Mutating a minibinder against a NUDIX hydrolase

The starting design is a 65-residue minibinder made of two helices joined by a loop, and its target is a NUDIX hydrolase.

Target sequence: MLAKLWMNFIAPLLRRPPRFQVAALCYRESDRGLEVLLVTSLETKRWILPKGWPKKGFDAEGTALDEAWEEAGIRPVGSGRGLIGRYRYTKRLRGNVPVVTDVDVYAFEGAELQSDFPEADRRERRWMTPEEAAEKVDEPQLKTLLRDLPASLRSLERA

Starting binder sequence: MSDYKITEEEEIFFKKLAELIAAYYKKEYPLFFKNTSDSYLISNITENLKINFKYFIKKLKEELQ

Co-folded model of the target and the binder:
Amino acid sequence: MLAKLWMNFIAPLLRRPPRFQVAALCYRESDRGLEVLLVTSLETKRWILPKGWPKKGFDAEGTALDEAWEEAGIRPVGSGRGLIGRYRYTKRLRGNVPVVTDVDVYAFEGAELQSDFPEADRRERRWMTPEEAAEKVDEPQLKTLLRDLPASLRSLERA
Amino acid sequence: MSDYKITEEEEIFFKKLAELIAAYYKKEYPLFFKNTSDSYLISNITENLKINFKYFIKKLKEELQ
């Protein structure tokens, strides 16, 4: 009993890092207007932004950029456009324990997709309009961020 | 989890613990967190500590029955 309590409940509590990620919102202009790049998650095949946990040696924006390469095969040109929003999601860990994860979203003007990238055999990727992307993702705050994206990008141009 | 109500003393404790954990992670990932506000990071950690505690209490009660 005590060992099970330690291993299943106490030790994970003591080892629980901040549930904080960064995501890359890569966008482009196309014949359909503004589009954003989405990828499928590994386990549930849900449409998400490329995202990941903190990496030593990278700042937050650089981490998001690296995840865009690892998960989506894109290396945006030029510097990023900075933090454009954030969203929160909840997932259930082993034992049905809910945890909340906060995600900061960094925008990058997109470039051409590369076919040879680290996770090419494990993920689908697709350019979608903001409204299509909002319909495909699960998180309510991410839906709002995507639907507001045209206005958010116009604000960055004025700055 | 939904049954247990965090007391004011427990809330203060979890926030203090979250402050220490946040400081540790800012030290371990200084470049990553350099522009992350302390309050944002502390709030994330505090909320998850409280959720985990409620769940721990629930499971402890089940094991004692």

The binder's first helix and loop lie against target Pro17, Pro18, Phe20 and the loop running from Pro54 to Asp59. Its second helix follows the target strand around Val100 and Asp102 and reaches Phe9 and Leu13 on a target helix. All the structures and affinity changes described here are computed, and none has been measured. Each round mutates the current lead, initially the starting design, and is compared with it.

1. Tyr40 to Val leaves predicted affinity about the same. The tyrosine touches target Phe20, Arg86 and Asp102 and hydrogen bonds to Asp104. Valine keeps Phe20 and Arg86 but loses both aspartates, which suggests that the hydrogen bond adds little here. The starting design remains the current lead.

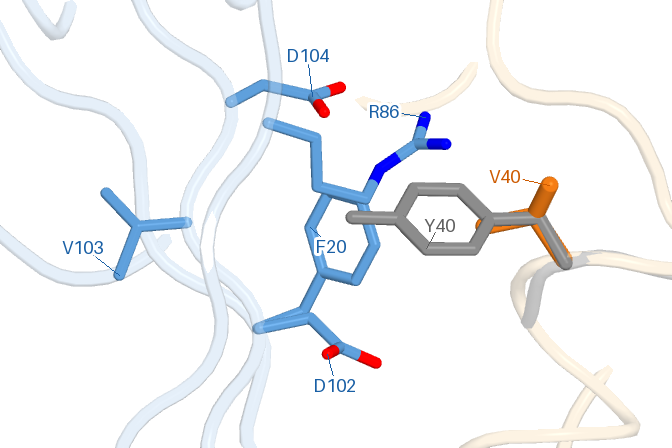
Tyr40 to Val near target Phe20, Arg86, Asp102 and Asp104, with the old side chain in gray, the new one in orange and target residues in blue. Each close-up shows one of several predicted models, with close polar atoms joined by dashes; the text follows the consensus of the predictions, so the two can differ.

2. With Asn52 to Gln, predicted affinity is essentially unchanged. The longer amide leaves target Leu13 for Val97 and Val99. One nonpolar neighbourhood replaces another, apparently an even trade, and the mutation is not kept.

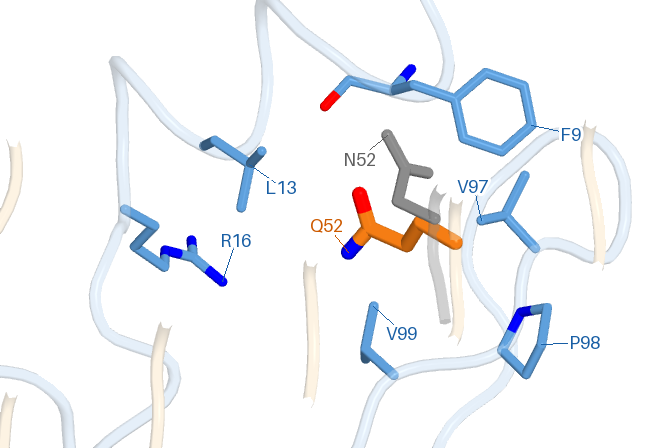
Asn52 to Gln among target Leu13, Val97 and Val99.

3. Ile51 to Gly makes no real difference to predicted affinity. Isoleucine rests against target Pro98 and Val100, whereas glycine has no lasting contact with the target. Since the whole side chain can go, this patch probably contributes little. The current lead stays.

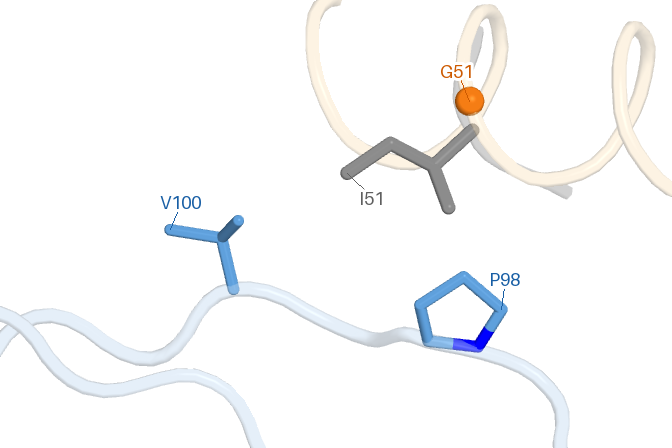
Ile51 to Gly beside target Pro98 and Val100.

4. Tyr29 to Val lowers predicted affinity. The tyrosine, in the binder's loop, lies along target Pro54, Lys55 and Lys56, but valine reaches only Lys56. A flat aromatic ring suits proline and the hydrocarbon part of lysine, and losing that coverage is the likely cost. Tyr29 is retained.

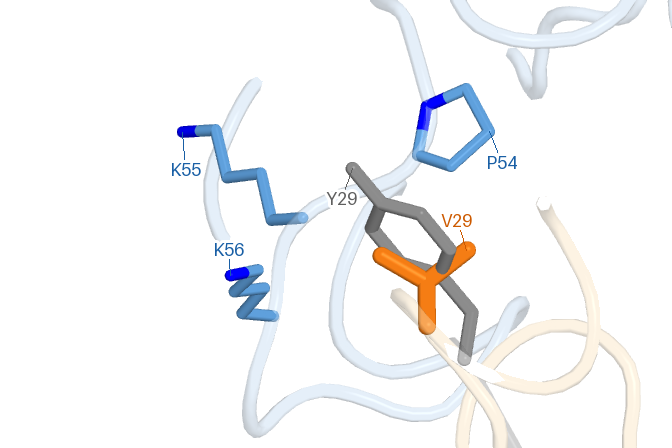
Tyr29 to Val against target Pro54, Lys55 and Lys56.

5. Phe32 to Met, Asn44 to Met and Asn52 to Tyr together give lower predicted affinity. Met32 keeps target Val22, Pro54 and Ala60, but loses Phe20, Thr63 and the backbone hydrogen bond to Phe58. Met44 touches target Arg88 and Asp102 without the asparagine's hydrogen bonds to Asp102 and the Arg19 backbone. Tyr52 adds contact with target Val97, Pro98 and Val99. The losses may outweigh that gain, though the three effects cannot be separated. None is kept.

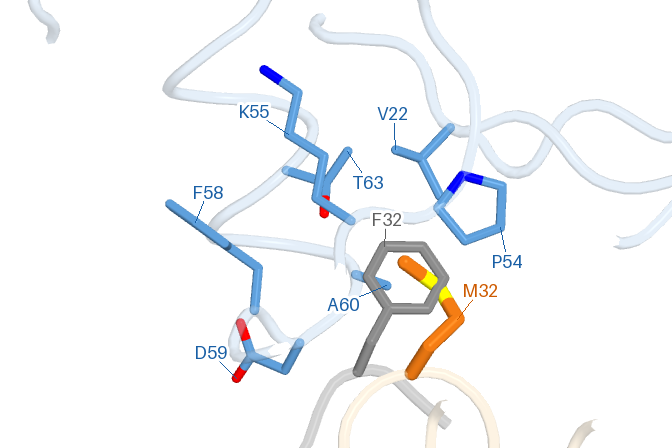
Phe32 to Met among target Val22, Pro54, Phe58, Ala60 and Thr63.

6. For Tyr25 to Arg, Phe32 to Asn and Glu47 to Arg, predicted affinity is far lower. The binder can no longer be placed reliably, so there are no new contacts to read. In the current lead, Tyr25 covers target Pro17 and Pro18, Phe32 fills a largely nonpolar pocket, and Glu47 only grazes target Arg88. Replacing both rings with charged or polar groups is a plausible cause, and the set is dropped.

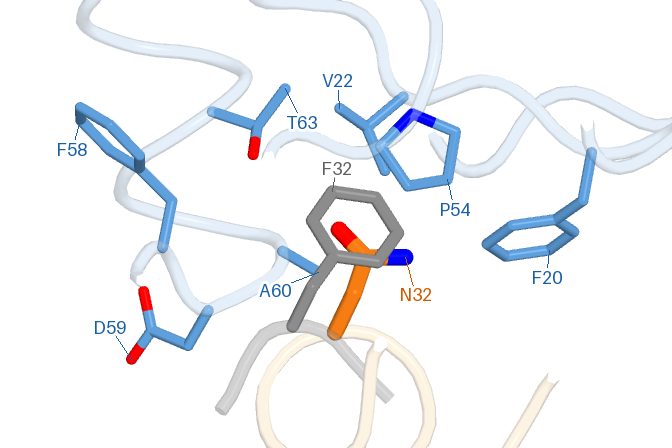
Phe32 to Asn, shown with target Phe20, Val22, Pro54 and Phe58.

7. Phe32 to Trp, Asn44 to Arg and Asn48 to Glu also make predicted affinity much lower. Again no trustworthy bound arrangement emerges. The original asparagines hydrogen bond to the target backbone, Asn44 at Arg19 and Asn48 at Val100, and longer charged side chains may not reproduce that geometry. The larger ring could also contribute. The current lead is unchanged.

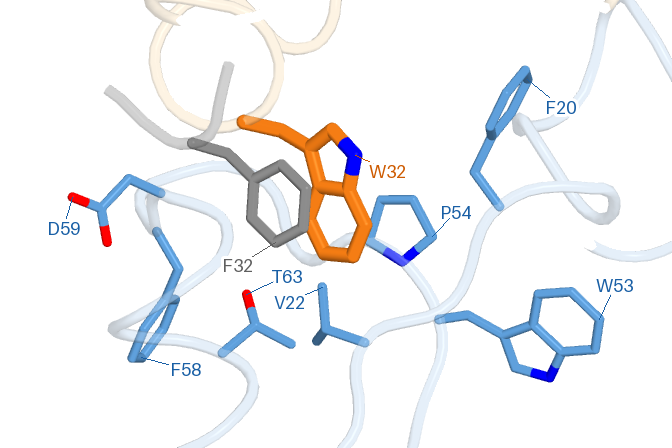
Phe32 to Trp, shown with target Phe20, Val22, Trp53, Pro54 and Phe58.

8. Ile51 to Val, Asn52 to Asp and Tyr55 to Phe yield higher predicted affinity. Asp52 stays against target Leu13 and adds a salt bridge to Arg16. Val51 keeps target Pro98 but leaves Val100, while Phe55 keeps Val97 and Pro98, losing Phe9, Asn96 and the hydrogen bond to the Gly95 backbone. The new charge pair is an appealing explanation, although no variant isolates it. All three mutations enter the current lead.

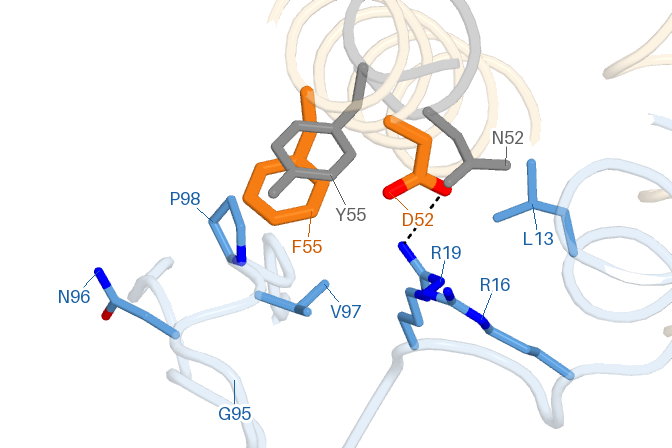
Tyr55 to Phe and Asn52 to Asp near target Leu13, Arg16, Val97 and Pro98.

9. Predicted affinity is much lower with Tyr40 to Phe, Asn44 to Met and Asn48 to Pro. The hydrogen bonds these positions make to target Asp104, Asp102 and the backbone of Arg19 and Val100 all disappear, and Phe40 touches only Arg86. Proline can also distort a helix. Because valine is tolerated at position 40, the asparagine replacements are the stronger suspects. The set is discarded.

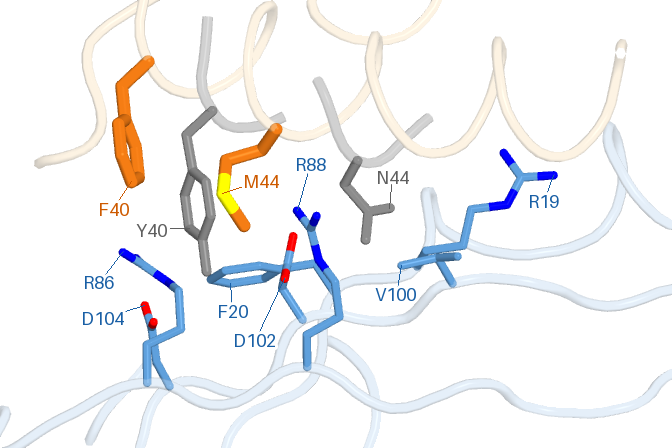
Asn44 to Met and Tyr40 to Phe near target Arg19, Phe20, Arg86, Asp102 and Asp104.

10. Glu19 to Lys leaves predicted affinity about where it was. This position on the binder's first helix has no persistent target contact with either charge, which probably explains the indifference. The current lead keeps its glutamate.

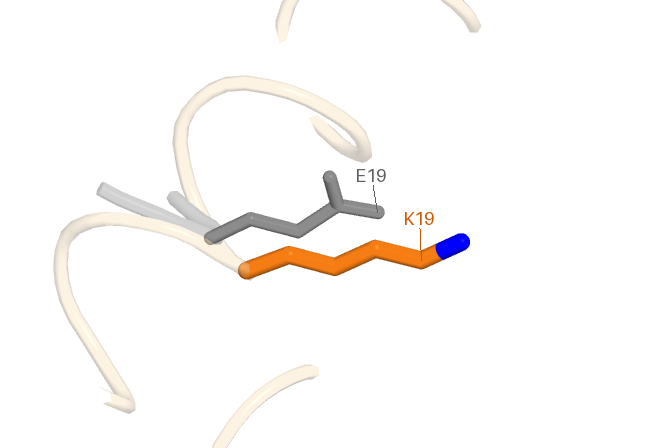
Glu19 to Lys, with no target residue near enough to be drawn.

11. Combining Lys16 to Ser, Leu31 to Gly and Asp52 to Thr gives far lower predicted affinity. Binder position 16 is out of steady contact both before and after. Leu31 lies against target Gly57 and Asp59, while glycine only brushes that loop. Thr52 loses target Leu13 and the Arg16 salt bridge, touching Phe9 instead. Either interface change might matter, and none of the three is kept.

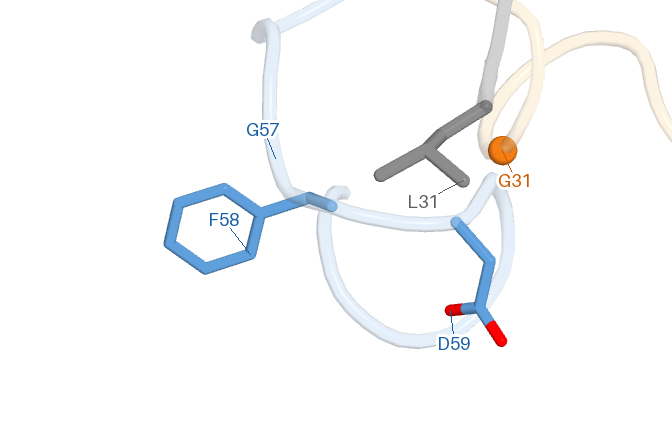
Leu31 to Gly beside target Gly57, Phe58 and Asp59.

12. Glu28 to Phe, Lys34 to Glu and Tyr40 to Met lower predicted affinity sharply. No dependable model of the complex results. In the current lead, Glu28 forms a salt bridge with target Lys56, and Lys34 with target Asp59. The mutations remove both pairings and could set like charges against each other at Asp59. That is a reasonable explanation, but a role for Met40 cannot be excluded. The current lead stands.

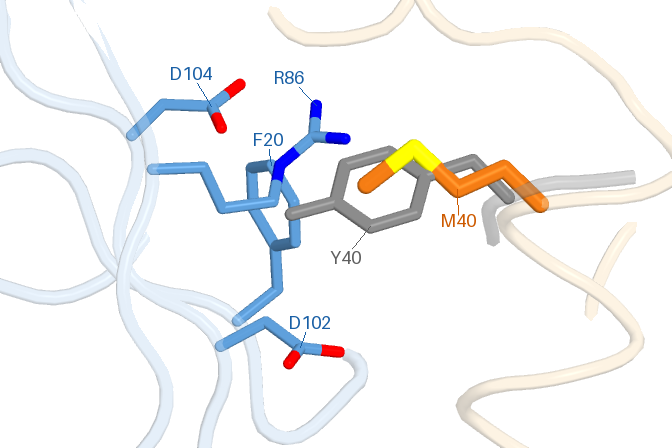
Tyr40 to Met, shown with target Phe20, Arg86, Asp102 and Asp104.

13. Leu17 to Val, Glu28 to Ala and Asn48 to Lys result in lower predicted affinity. Binder position 17 has no stable target contact either way, and Ala28 gives up the salt bridge to target Lys56. Lys48 pairs with target Asp102, but sits near the positive Arg88 and loses the hydrogen bond to the Val100 backbone. Binder Tyr40 and Asn44 also lose hydrogen bonds, to target Asp104 and the Arg19 backbone respectively. The new salt bridge seems not to cover these costs, and the set is dropped.

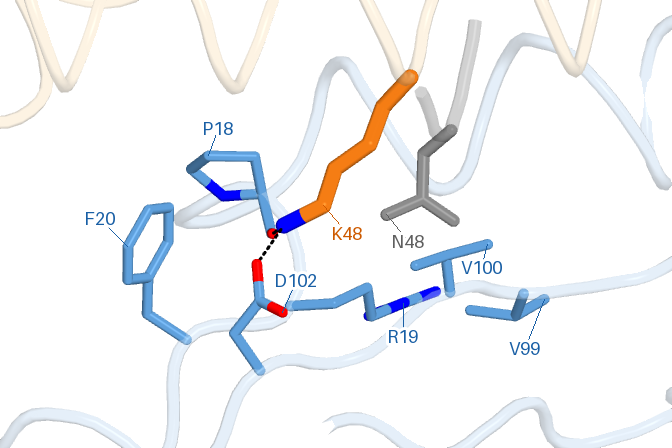
Asn48 to Lys near target Arg19, Val100 and Asp102.

14. Leu41 to Met raises predicted affinity. Both side chains touch target Phe20, so the position's own contacts do not explain the gain. Nearby, binder Tyr25 and Ile45 now also meet Phe20 and Asn44 sits against target Asp102, while Asn48 leaves Arg19. The flexible, unbranched methionine may let its neighbours settle more closely around the target's ring. This design becomes the current lead.

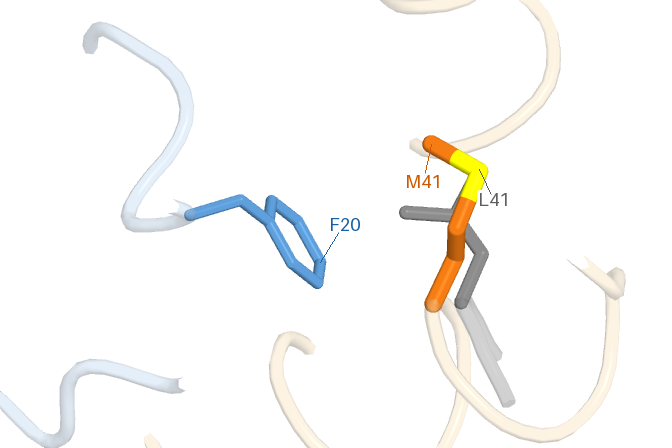
Leu41 to Met next to target Phe20.

15. Leu31 to Gly, this time alone, leaves predicted affinity roughly level. Leucine's contact with target Gly57, Phe58 and Asp59 shrinks to a light touch on the loop, so the side chain looks dispensable. That shifts suspicion in round 11 toward Thr52, although Ser16, the combination itself or the slightly different parent design could matter. The current lead retains Leu31.

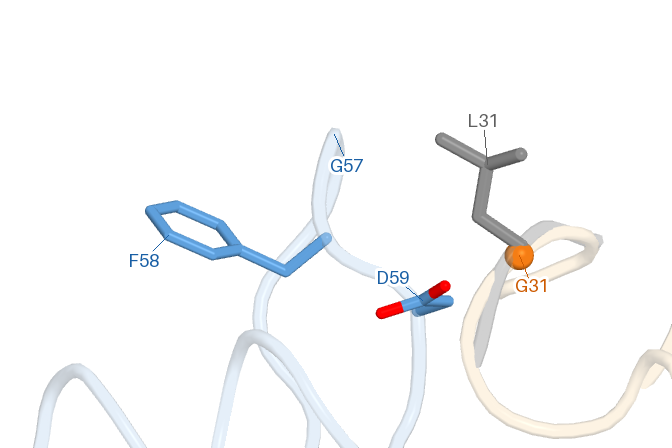
Leu31 to Gly alongside target Gly57, Phe58 and Asp59.

16. With Phe32 to Trp, Ile45 to Asp and Glu63 to Gln, predicted affinity is lower. Trp32 keeps the backbone hydrogen bond to target Phe58, adds Phe20 and Gln21, and hydrogen bonds to Thr63, so the pocket can accommodate it in this model. Asp45 trades contact with target Phe20 for a salt bridge to Arg16, and Gln63 loses the salt bridge to target Lys4. Putting a charge in place of nonpolar packing may be costly, but no single mutation can be blamed. None is carried forward.

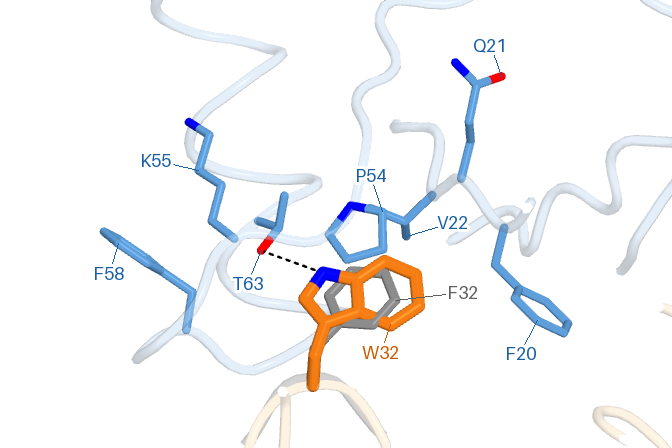
Phe32 to Trp among target Phe20, Gln21, Val22, Pro54, Phe58 and Thr63.

17. Tyr25 to Asn brings predicted affinity lower. The tyrosine covers target Pro17, Pro18 and Phe20 and hydrogen bonds to the backbone of Arg16 and Pro17. Asparagine retains only Pro18, and elsewhere binder Ile45 loses target Phe20 while Glu63 loses its salt bridge to Lys4. A short amide apparently cannot match the ring's surface or the hydroxyl's reach, so Tyr25 stays.

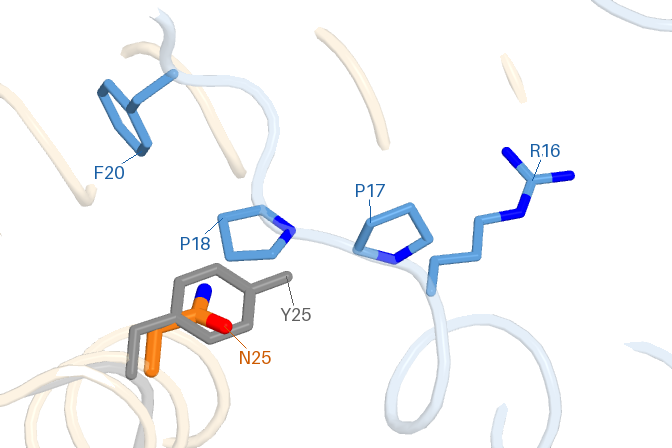
Tyr25 to Asn against target Arg16, Pro17, Pro18 and Phe20.

The best design overall comes from round 14 and carries Leu41 to Met, Ile51 to Val, Asn52 to Asp and Tyr55 to Phe. Its predicted affinity is higher than the starting design's, and its interface is modelled with confidence.

Final binder sequence: MSDYKITEEEEIFFKKLAELIAAYYKKEYPLFFKNTSDSYMISNITENLKVDFKFFIKKLKEELQ

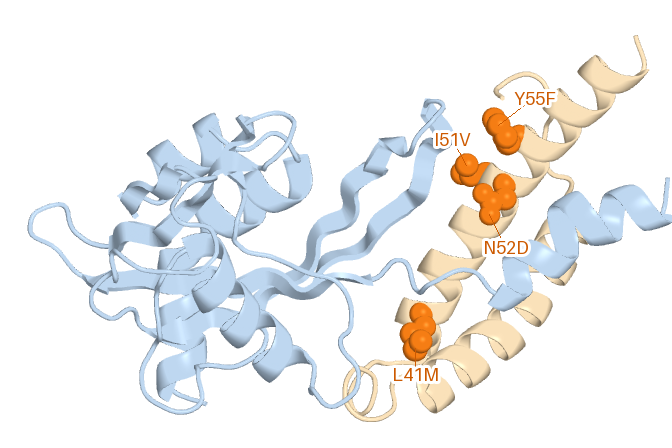
The final complex, with the target in pale blue, the binder in pale orange and the side chains that differ from the start as orange spheres.

For this target, the predictions favor aromatic and other nonpolar side chains around target Pro18, Phe20 and Pro54. Single mutations give the clearest evidence: tyrosine is preferred to the smaller residues tried at binder positions 25 and 29, and methionine to leucine at 41. Phe32 in the pocket by target Val22 and Ile45 against Phe20 fit the same picture, though neither is tested alone.

Combined mutations give more tentative support to the polar contacts. The favored design has short amides at binder positions 44 and 48, which hydrogen bond to the target backbone. It also matches charges, with binder Asp52 facing target Arg16, Glu28 facing Lys56, Lys34 facing Asp59 and Glu63 facing Lys4. Binder positions 19, 31, 40 and 51 look more forgiving, at least of the single mutations tried.

The predictions argue against shrinking Tyr25 or Tyr29 and, less directly, against replacing Asn44 and Asn48, putting proline in the second helix or breaking the charge pairs. They also give little reason to chase a new salt bridge at the expense of existing nonpolar packing or hydrogen bonds to the target backbone.